Fitting a nanobody to protein-L-isoaspartate O-methyltransferase

A surface that mixes charged and greasy side chains poses an awkward problem: a binder has to cover the greasy parts without stripping water from charges it cannot pair with. Our site, on protein-L-isoaspartate O-methyltransferase from Spirochaetota, spreads such a mixture across helices, strands and loops. The binder is a nanobody of 120 residues. None of these designs has been made or tested, so structures and outcomes alike are computed.

The target sequence: MIDEIKKKEIMESLRERMIKEHLIGRDITDRNVLKAMNEIPRELFIPEKYLIDAYGDHPLPIGHGQTISQPYIVALMTQLAELTGDEKVLEIGCGSGYQAAILSKLASKVYTIERIEALAKRARSTLDSLRISNVEVIHGDGYNGHEKEAPFDAIILTAAPETIPQKLLSQLNNNGRLIAPVGDSIQELVKITRSGNQFHRETITYVRFVPMLKGAINN

The starting nanobody: QVQLQESGGGLVQPGGSLRLSCAASGLTSSGISTSWYRQAPGKERELVATTSSGSGLNQYADSVKGRFTISRDNAKNTVSLQMNSLKPEDTAVYYCNLFEWEFEGYGDYWGQGTQVTVSS

In silico complex, binder last:
């Protein structure tokens, strides 16, 4: 009990430092994004061996060859989605569930697809422990999107395809935003905005994410 | 490739002291966390202490608090574990673990282990 209270206070202090130094100190200005990043306990989404590094501005391993993304990149992708509170959002690559948890604070509904069954189950459990009820975790192939609930106001890819899949673009609502890393050895973070039948692409910065793989893994 | 060189293990009487050292080479980043783990016979490997260049924090297992001190010499890329007031229960193989991160990537490296024996 006493160790849990001390741990919580230390984590809250590290989280505030992340906000000031790694988000506000760069180009994260959306107050709702900053609030969501401050509310969600990132330490619950990582293995305990990395606890004192939970809020460093870098990725962390979460098992199965996957990572939890750098806090700055999570905040930047969320800010680029331009969420106002009423959106239906699709995430490809649920992973730890951290990005989905951040999105849950800023959107009406989040659907997130994870190809690795063990990660999907673990993310669901973590989200439940936080009482986050507006996220649906789906074990499946991210290349198919989620046609049953399309169209989406925003689509966020947390793994890098070589090219943006047409199925995902077709699932964007009018004025919808797709935020994704794209490429193989050199990857760009891009924002694609749909306007009717036209798509406007903007290159934001260089990044390095895990590759987006087809299929689903039952483990 | 990161390589870890451990030293400082040995045999010591109860109440004695030892200083373990872990020297790292091949680092490409200043962003590192270095941990000491130990594994006693018939037990699983357990975390003993960690120091992080990112958070600036150190963390200790409850069983070693007040007796062990982890420290880092960034100029030499060396992490040490000062072990005081040693007990027979501290007998184990001690492993250095180094987690190195940079933009979008990381490495997780292990030393070969060094034996610490506290003999009554």
């Amino acid at each position: 009990m006493i160790d849990e209270i001390k741990k919580k206070e230390i984590m809250e202090s590290l989280r505030e430092r992340m906000i000031k130094e790694h988000l506000i100190g760069r180009d994260i200005t959306d107050r709702n994004v900053l609030k969501a990043m401050n509310e969600i306990p990132r330490e619950l989404f990582i293995p305990e061996k990395y606890l004192i590094d939970a809020y460093g501005d870098h990725p962390l391993p979460i098992g199965h060859g996957q990572t939890i993304s750098q806090p700055y990149i999570v905040a930047l992708m969320t800010q680029l989605a331009e969420l106002t509170g009423d959106e239906k959002v699709l995430e490809i690559g649920c992973g730890s569930g951290y990005q989905a948890a951040i999105l849950s604070k800023l959107a009406s509904k989040v659907y997130t697809i994870e190809r690795i069954e063990a990660l999907a189950k673990r993310a669901r459990s973590t989200l439940d422990s936080l009482r986050i009820s507006n996220v649906e975790v789906i074990h499946g192939d991210g290349y198919n999107g989620h046609e049953k609930e399309a169209p989406f106001d925003a689509i966020i890819l947390t793994a890098a395809p070589e090219t943006i899949p047409q199925k995902l673009l077709s699932q964007l609502n009018n004025n919808g935003r797709l935020i994704a890393p794209v490429g193989d050895s050199i990857q760009e973070l891009v924002k694609i905005t749909r306007s009717g039948n036209q798509f406007h692409r903007e290159t934001i910065t260089y990044v390095r994410f895990v590759p987006m793989l087809k299929g689903a893994i039952n483990n | 490739q990161v390589q870890l060189q451990e030293s400082g293990g040995g045999l010591v009487q109860p109440g004695g002291s030892l200083r373990l050292s872990c020297a790292a080479s091949g680092l490409t980043s200043s962003g590192i966390s270095t941990s000491w783990y130990r594994q006693a016979p018939g037990k699983e490997r357990e975390l003993v202490a960690t120091t992080s260049s990112g958070s600036g924090l150190n963390q200790y297992a409850d069983s070693v608090k007040g007796r062990f001190t982890i420290s880092r010499d960034n100029a030499k890329n060396t992490v040490s574990l000062q072990m005081n007031s040693l007990k027979p229960e501290d007998t184990a193989v001690y492993y250095c673990n180094l987690f190195e991160w940079e933009f979008e990537g990381y490495g997780d490296y292990w030393g070969q282990g060094t034996q610490v024996t506290v003999s009554s």

Numbering runs sequentially along each chain and follows no antibody scheme. All three of the nanobody's binding loops touch the target. CDR1 reaches target Asp53, CDR2 gathers around target Ile52, and CDR3 lays aromatic rings across a patch that includes target Tyr50, His58 and Pro61. Each mutant is compared with the parent sequence, meaning the best design so far.

When you put the mutation tyrosine 106 to tryptophan into CDR3, predicted affinity for the target falls. The tyrosine rests against target Pro61 and Thr67, while the mutant has no reliably placed complex. The larger double ring may not fit there, and Tyr106 stays.

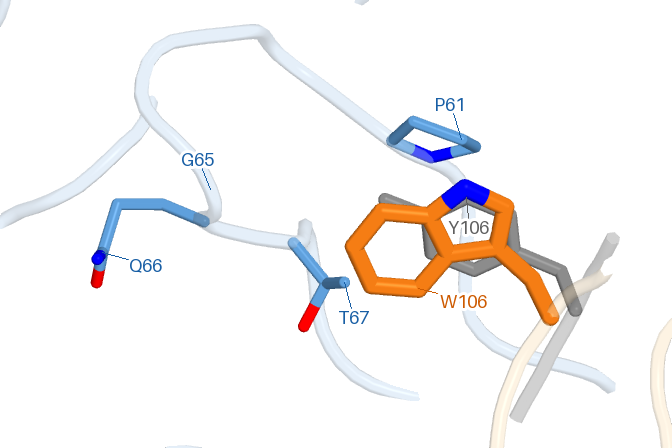
Tyrosine 106 to tryptophan near target Pro61 and Thr67, with the old side chain gray, the new one orange and target residues blue. Here and below, any dashes link polar atoms that lie close in one sampled model; the description keeps to bonds found in a majority of the models.

Owing to the mutation tryptophan 101 to histidine, also in CDR3, the modelled complex weakens. Trp101 lies against target Asp53 and His58, and with histidine the binding geometry becomes uncertain. A small polar ring probably covers this patch less well. The parent sequence keeps its tryptophan.

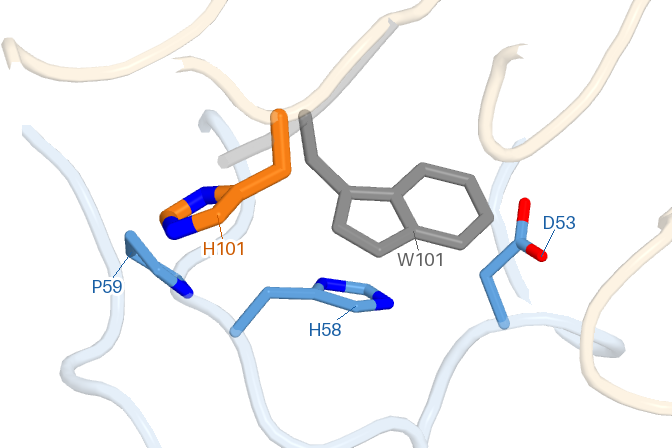
Tryptophan 101 to histidine beside target Asp53, His58 and Pro59.

As a result of serine 33 to arginine in CDR1 and phenylalanine 103 to arginine in CDR3, predicted affinity increases. Ser33 offers a hydrogen bond to target Asp53. Arg33 forms a salt bridge with that aspartate, packs against it and target Tyr50, and hydrogen-bonds to the backbone of target Lys49. Nearby, binder Trp101 gains a hydrogen bond to Asp53, while binder Phe99 loses contact with target Leu60.

Position 103 trades a glancing contact with target Gln70 for a positive charge close to target Arg26, which looks unhelpful. Arg33 is therefore the likelier source of the gain, though this mutant cannot separate the two. Both arginines enter the parent sequence.

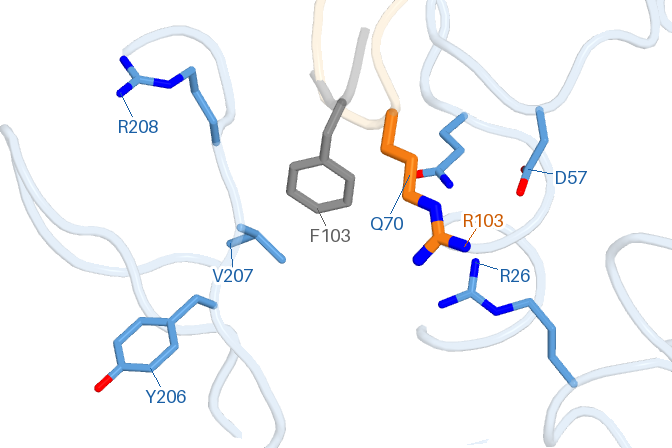
Phenylalanine 103 to arginine, with target Arg26, Gln70 and Arg208 among its neighbors.

What arginine 33 back to serine and tryptophan 101 to phenylalanine do, basically, is reduce predicted binding sharply. Serine keeps only a hydrogen bond to target Asp53. Phenylalanine still touches target Asp53, His58 and Leu60, but loses Pro61 and the hydrogen bond to Asp53. Binder Ser55 also slips off target Leu14. Either mutation could account for much of the damage, and neither is kept.

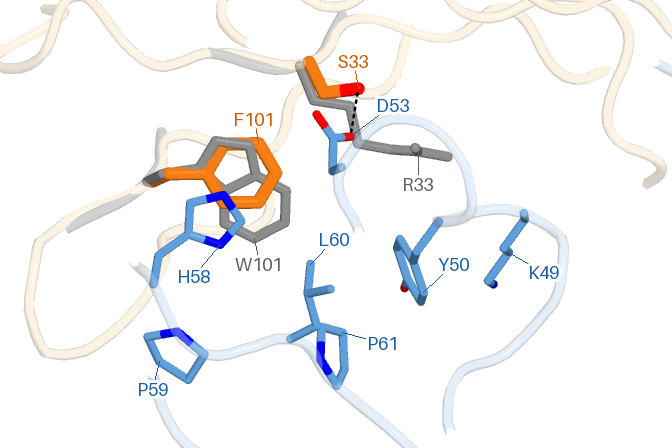
Arginine 33 to serine and tryptophan 101 to phenylalanine around target Tyr50, Asp53, His58 and Pro61.

It seems that serine 55 to aspartate and leucine 57 to lysine, when placed in CDR2 of the parent sequence, are very unfavorable to predicted binding. Ser55 touches target Leu14 and hydrogen-bonds to the backbone of target Ile52, while Leu57 leans on that same isoleucine. The mutant finds no dependable placement, plausibly because it brings charges onto a greasy patch. The pair is dropped.

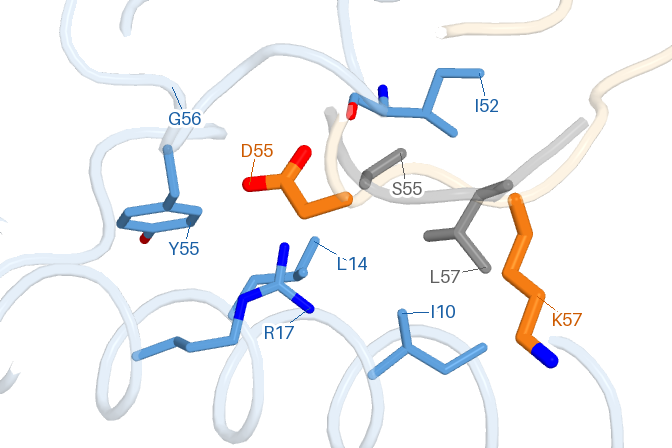
Serine 55 to aspartate and leucine 57 to lysine, overlaid on the parent's pose near target Leu14, Arg17 and Ile52.

When you put glutamate 102 to tyrosine into CDR3, computed affinity rises. Both side chains only graze target Asp57, His58 and Pro59, so the contacts do not explain the gain. Removing a negative charge near Asp57 is one possible reason. Tyr102 is carried forward.

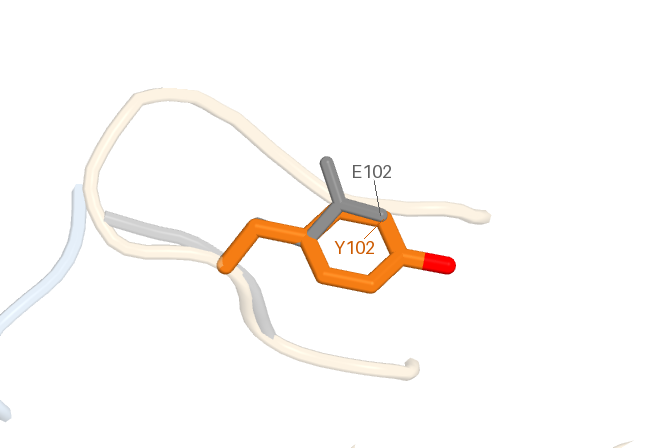
Glutamate 102 to tyrosine, with no target residue close enough to be drawn.

Owing to arginine 33 to isoleucine in CDR1, the modelled complex weakens greatly, and its arrangement is no longer clear. A short, branched hydrocarbon can supply neither the salt bridge to target Asp53 nor the hydrogen bond to the backbone of target Lys49, which probably explains the loss. Arg33 stays.

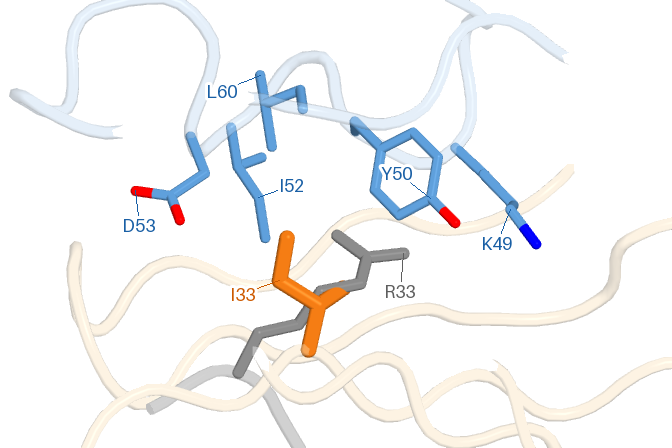
Arginine 33 to isoleucine among target Lys49, Tyr50 and Asp53.

As a result of asparagine 58 to glycine in CDR2, predicted affinity decreases steeply. Asn58 only brushes target Ile52, and the mutant gives no trustworthy structure of the complex, so contacts say little here. Glycine may loosen the backbone that positions its neighbors, binder Leu57 and Gln59. The parent sequence is unchanged.

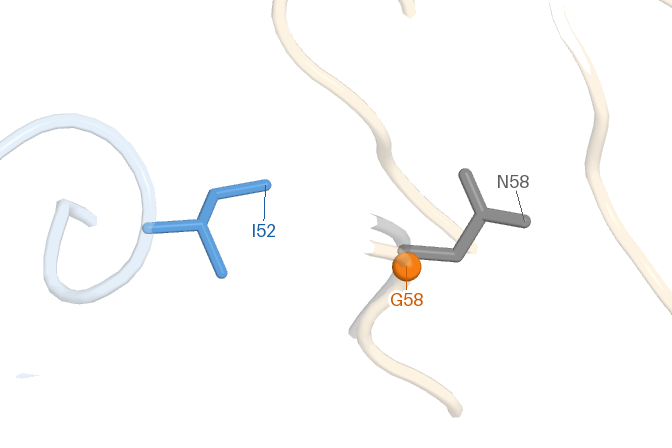
Asparagine 58 to glycine beside target Ile52.

What arginine 33 to tryptophan in CDR1 and threonine 50 to methionine in CDR2 do is cut predicted binding drastically. In the parent sequence, Arg33 pairs with target Asp53 and Thr50 sits against target Ile52. The mutant cannot be placed with confidence. Lost charge and added bulk are both reasonable suspects, and both mutations are discarded.

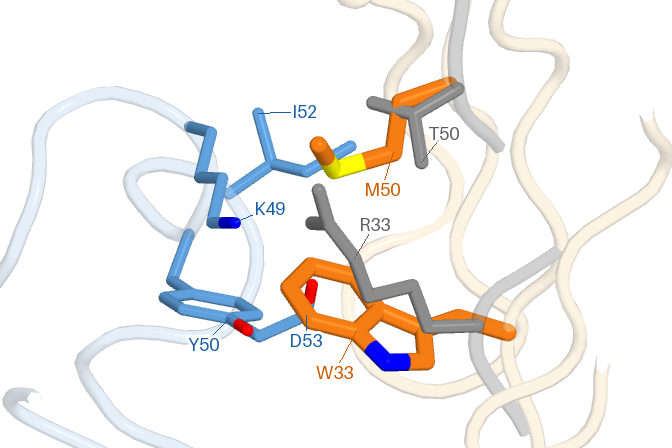
Arginine 33 to tryptophan and threonine 50 to methionine, overlaid on the parent's pose by target Lys49, Tyr50, Ile52 and Asp53.

It seems that serine 52 to tyrosine in CDR2, together with glutamate 104 to aspartate in CDR3, is strongly unfavorable to modelled binding. Ser52 tucks against target Ile52 and hydrogen-bonds to Asp53, and Glu104 lies against target Arg208. The mutant's own contacts are uncertain. Tyrosine may be too large for the serine's space, or aspartate too short to reach Arg208. Neither goes forward.

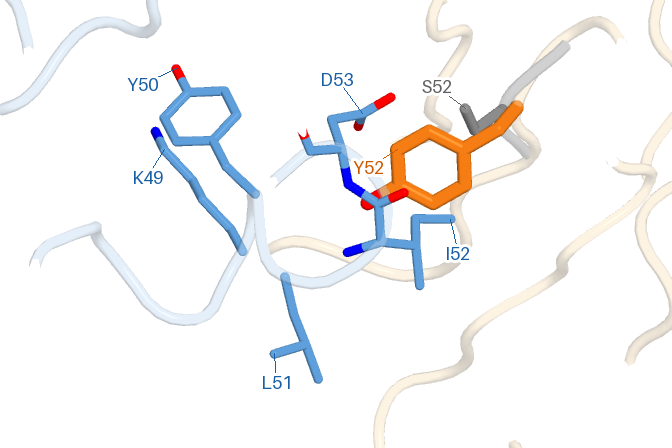
Serine 52 to tyrosine, overlaid on the parent's pose near target Ile52 and Asp53.

When you put glycine 31 to aspartate into CDR1, predicted affinity rises. Glycine has no consistent contact with the target, and aspartate only just reaches target His58. So faint a contact is not much of an explanation, though a weak polar attraction or a steadier loop could contribute. Asp31 joins the parent sequence.

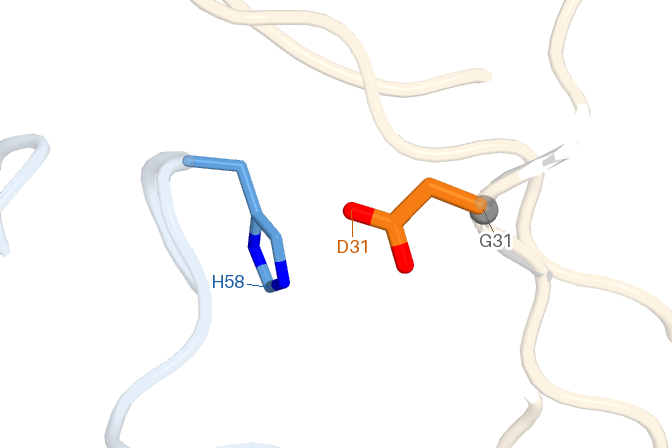
Glycine 31 to aspartate near target His58.

Owing to arginine 33 to tyrosine in CDR1, the complex is expected to weaken severely. Tyrosine keeps the hydrogen bond to the backbone of target Lys49 and packs against target Tyr50, Ile52 and Asp53, but the salt bridge is gone, and binder Asp31 now sits near the like charge of Asp53. Binder Trp101 also exchanges its contact with Asp53 for one with Tyr50, and binder Ser55 leaves target Leu14. With so much of position 33's packing preserved, the missing positive charge looks like the main cost. Arginine stays.

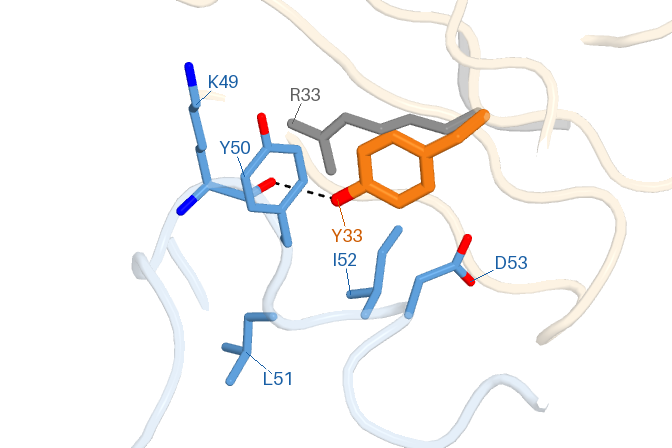
Arginine 33 to tyrosine among target Lys49, Tyr50, Ile52 and Asp53.

As a result of serine 55 to phenylalanine in CDR2 and arginine 103 to isoleucine in CDR3, computed affinity decreases greatly. Phenylalanine spreads over target Leu14, Arg17, Tyr55 and Gly56, but gives up serine's hydrogen bond to the backbone of target Ile52. Isoleucine removes the like charge near target Arg26 and only skims target His58, Pro59 and Gln70.

Elsewhere, binder Gly54 loses its backbone hydrogen bond to target Arg17, and binder Gln59 and Tyr106 come away from target Ile52 and Thr67, respectively. The large ring may be nudging the nanobody out of position, although neither mutation is tried alone. Both are dropped.

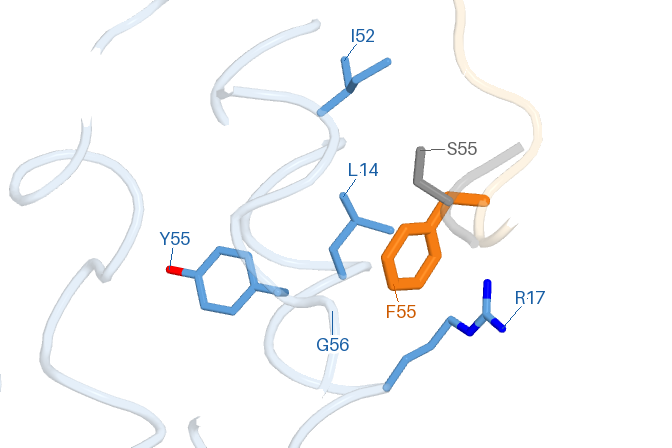
Serine 55 to phenylalanine beside target Leu14, Arg17, Ile52, Tyr55 and Gly56.

What threonine 50 to methionine does on its own, basically, is reduce predicted binding by a wide margin. The compact CDR2 threonine fits against target Ile52, whereas methionine leaves no well-defined complex, perhaps because it is too long for the space. This mutation is costly even with binder Arg33 in place, so Thr50 stays.

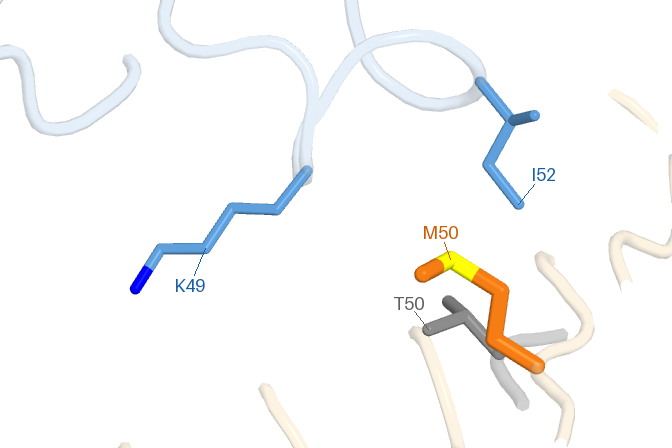
Threonine 50 to methionine near target Lys49 and Ile52.

It seems that tryptophan 101 to tyrosine, when placed in CDR3, is about neutral for predicted binding. Tyrosine keeps the packing against target Asp53, His58 and Leu60, loses Pro61, and adds a hydrogen bond to Asp53 that tryptophan lacks in the current parent. Binder Tyr106 also picks up target Pro59 and Leu60. The gains and losses appear to cancel, and the parent sequence keeps Trp101.

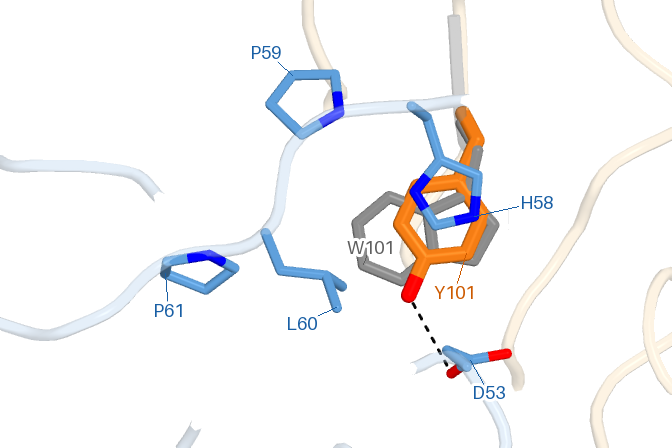
Tryptophan 101 to tyrosine against target Asp53, His58, Leu60 and Pro61.

The best design overall combines glycine 31 to aspartate, serine 33 to arginine, glutamate 102 to tyrosine and phenylalanine 103 to arginine. It is predicted to bind far better than the start, and its interface is modelled with confidence.

The final sequence: QVQLQESGGGLVQPGGSLRLSCAASGLTSSDIRTSWYRQAPGKERELVATTSSGSGLNQYADSVKGRFTISRDNAKNTVSLQMNSLKPEDTAVYYCNLFEWYREGYGDYWGQGTQVTVSS

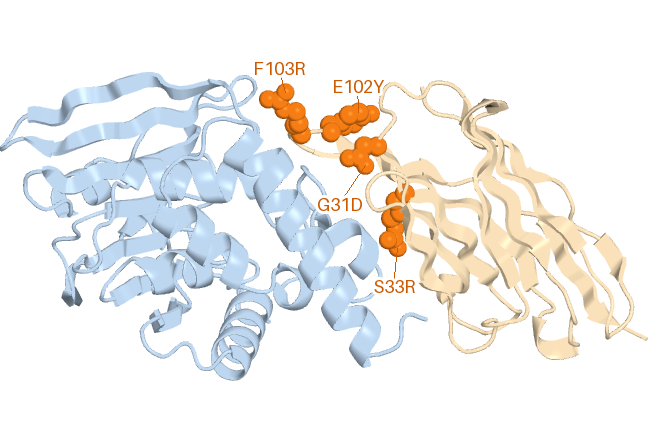
The whole final complex, with the target pale blue, the binder pale orange and the side chains that differ from the start as orange spheres.

Against this target, the predictions favor an arginine at binder position 33, where it can pair with target Asp53, lie against Tyr50 and reach the backbone of Lys49. Neither isoleucine nor tyrosine substitutes for it. Around target Ile52 and Leu14, they favor small side chains at binder positions 50, 52 and 55, with leucine at 57 and asparagine at 58, although the evidence for 52, 55 and 57 comes only from paired mutations.

In CDR3, they favor tryptophan or tyrosine at 101 over target His58 and Leu60, and tyrosine at 106 against target Pro61 and Thr67. At the rim, binder Asp31 and Tyr102 help for less obvious reasons. The changes to avoid are removing the charge at 33, shrinking 101 to histidine, enlarging 106 to tryptophan, putting glycine at 58, and bringing bulk or charge into the close fit between CDR2 and target Ile52.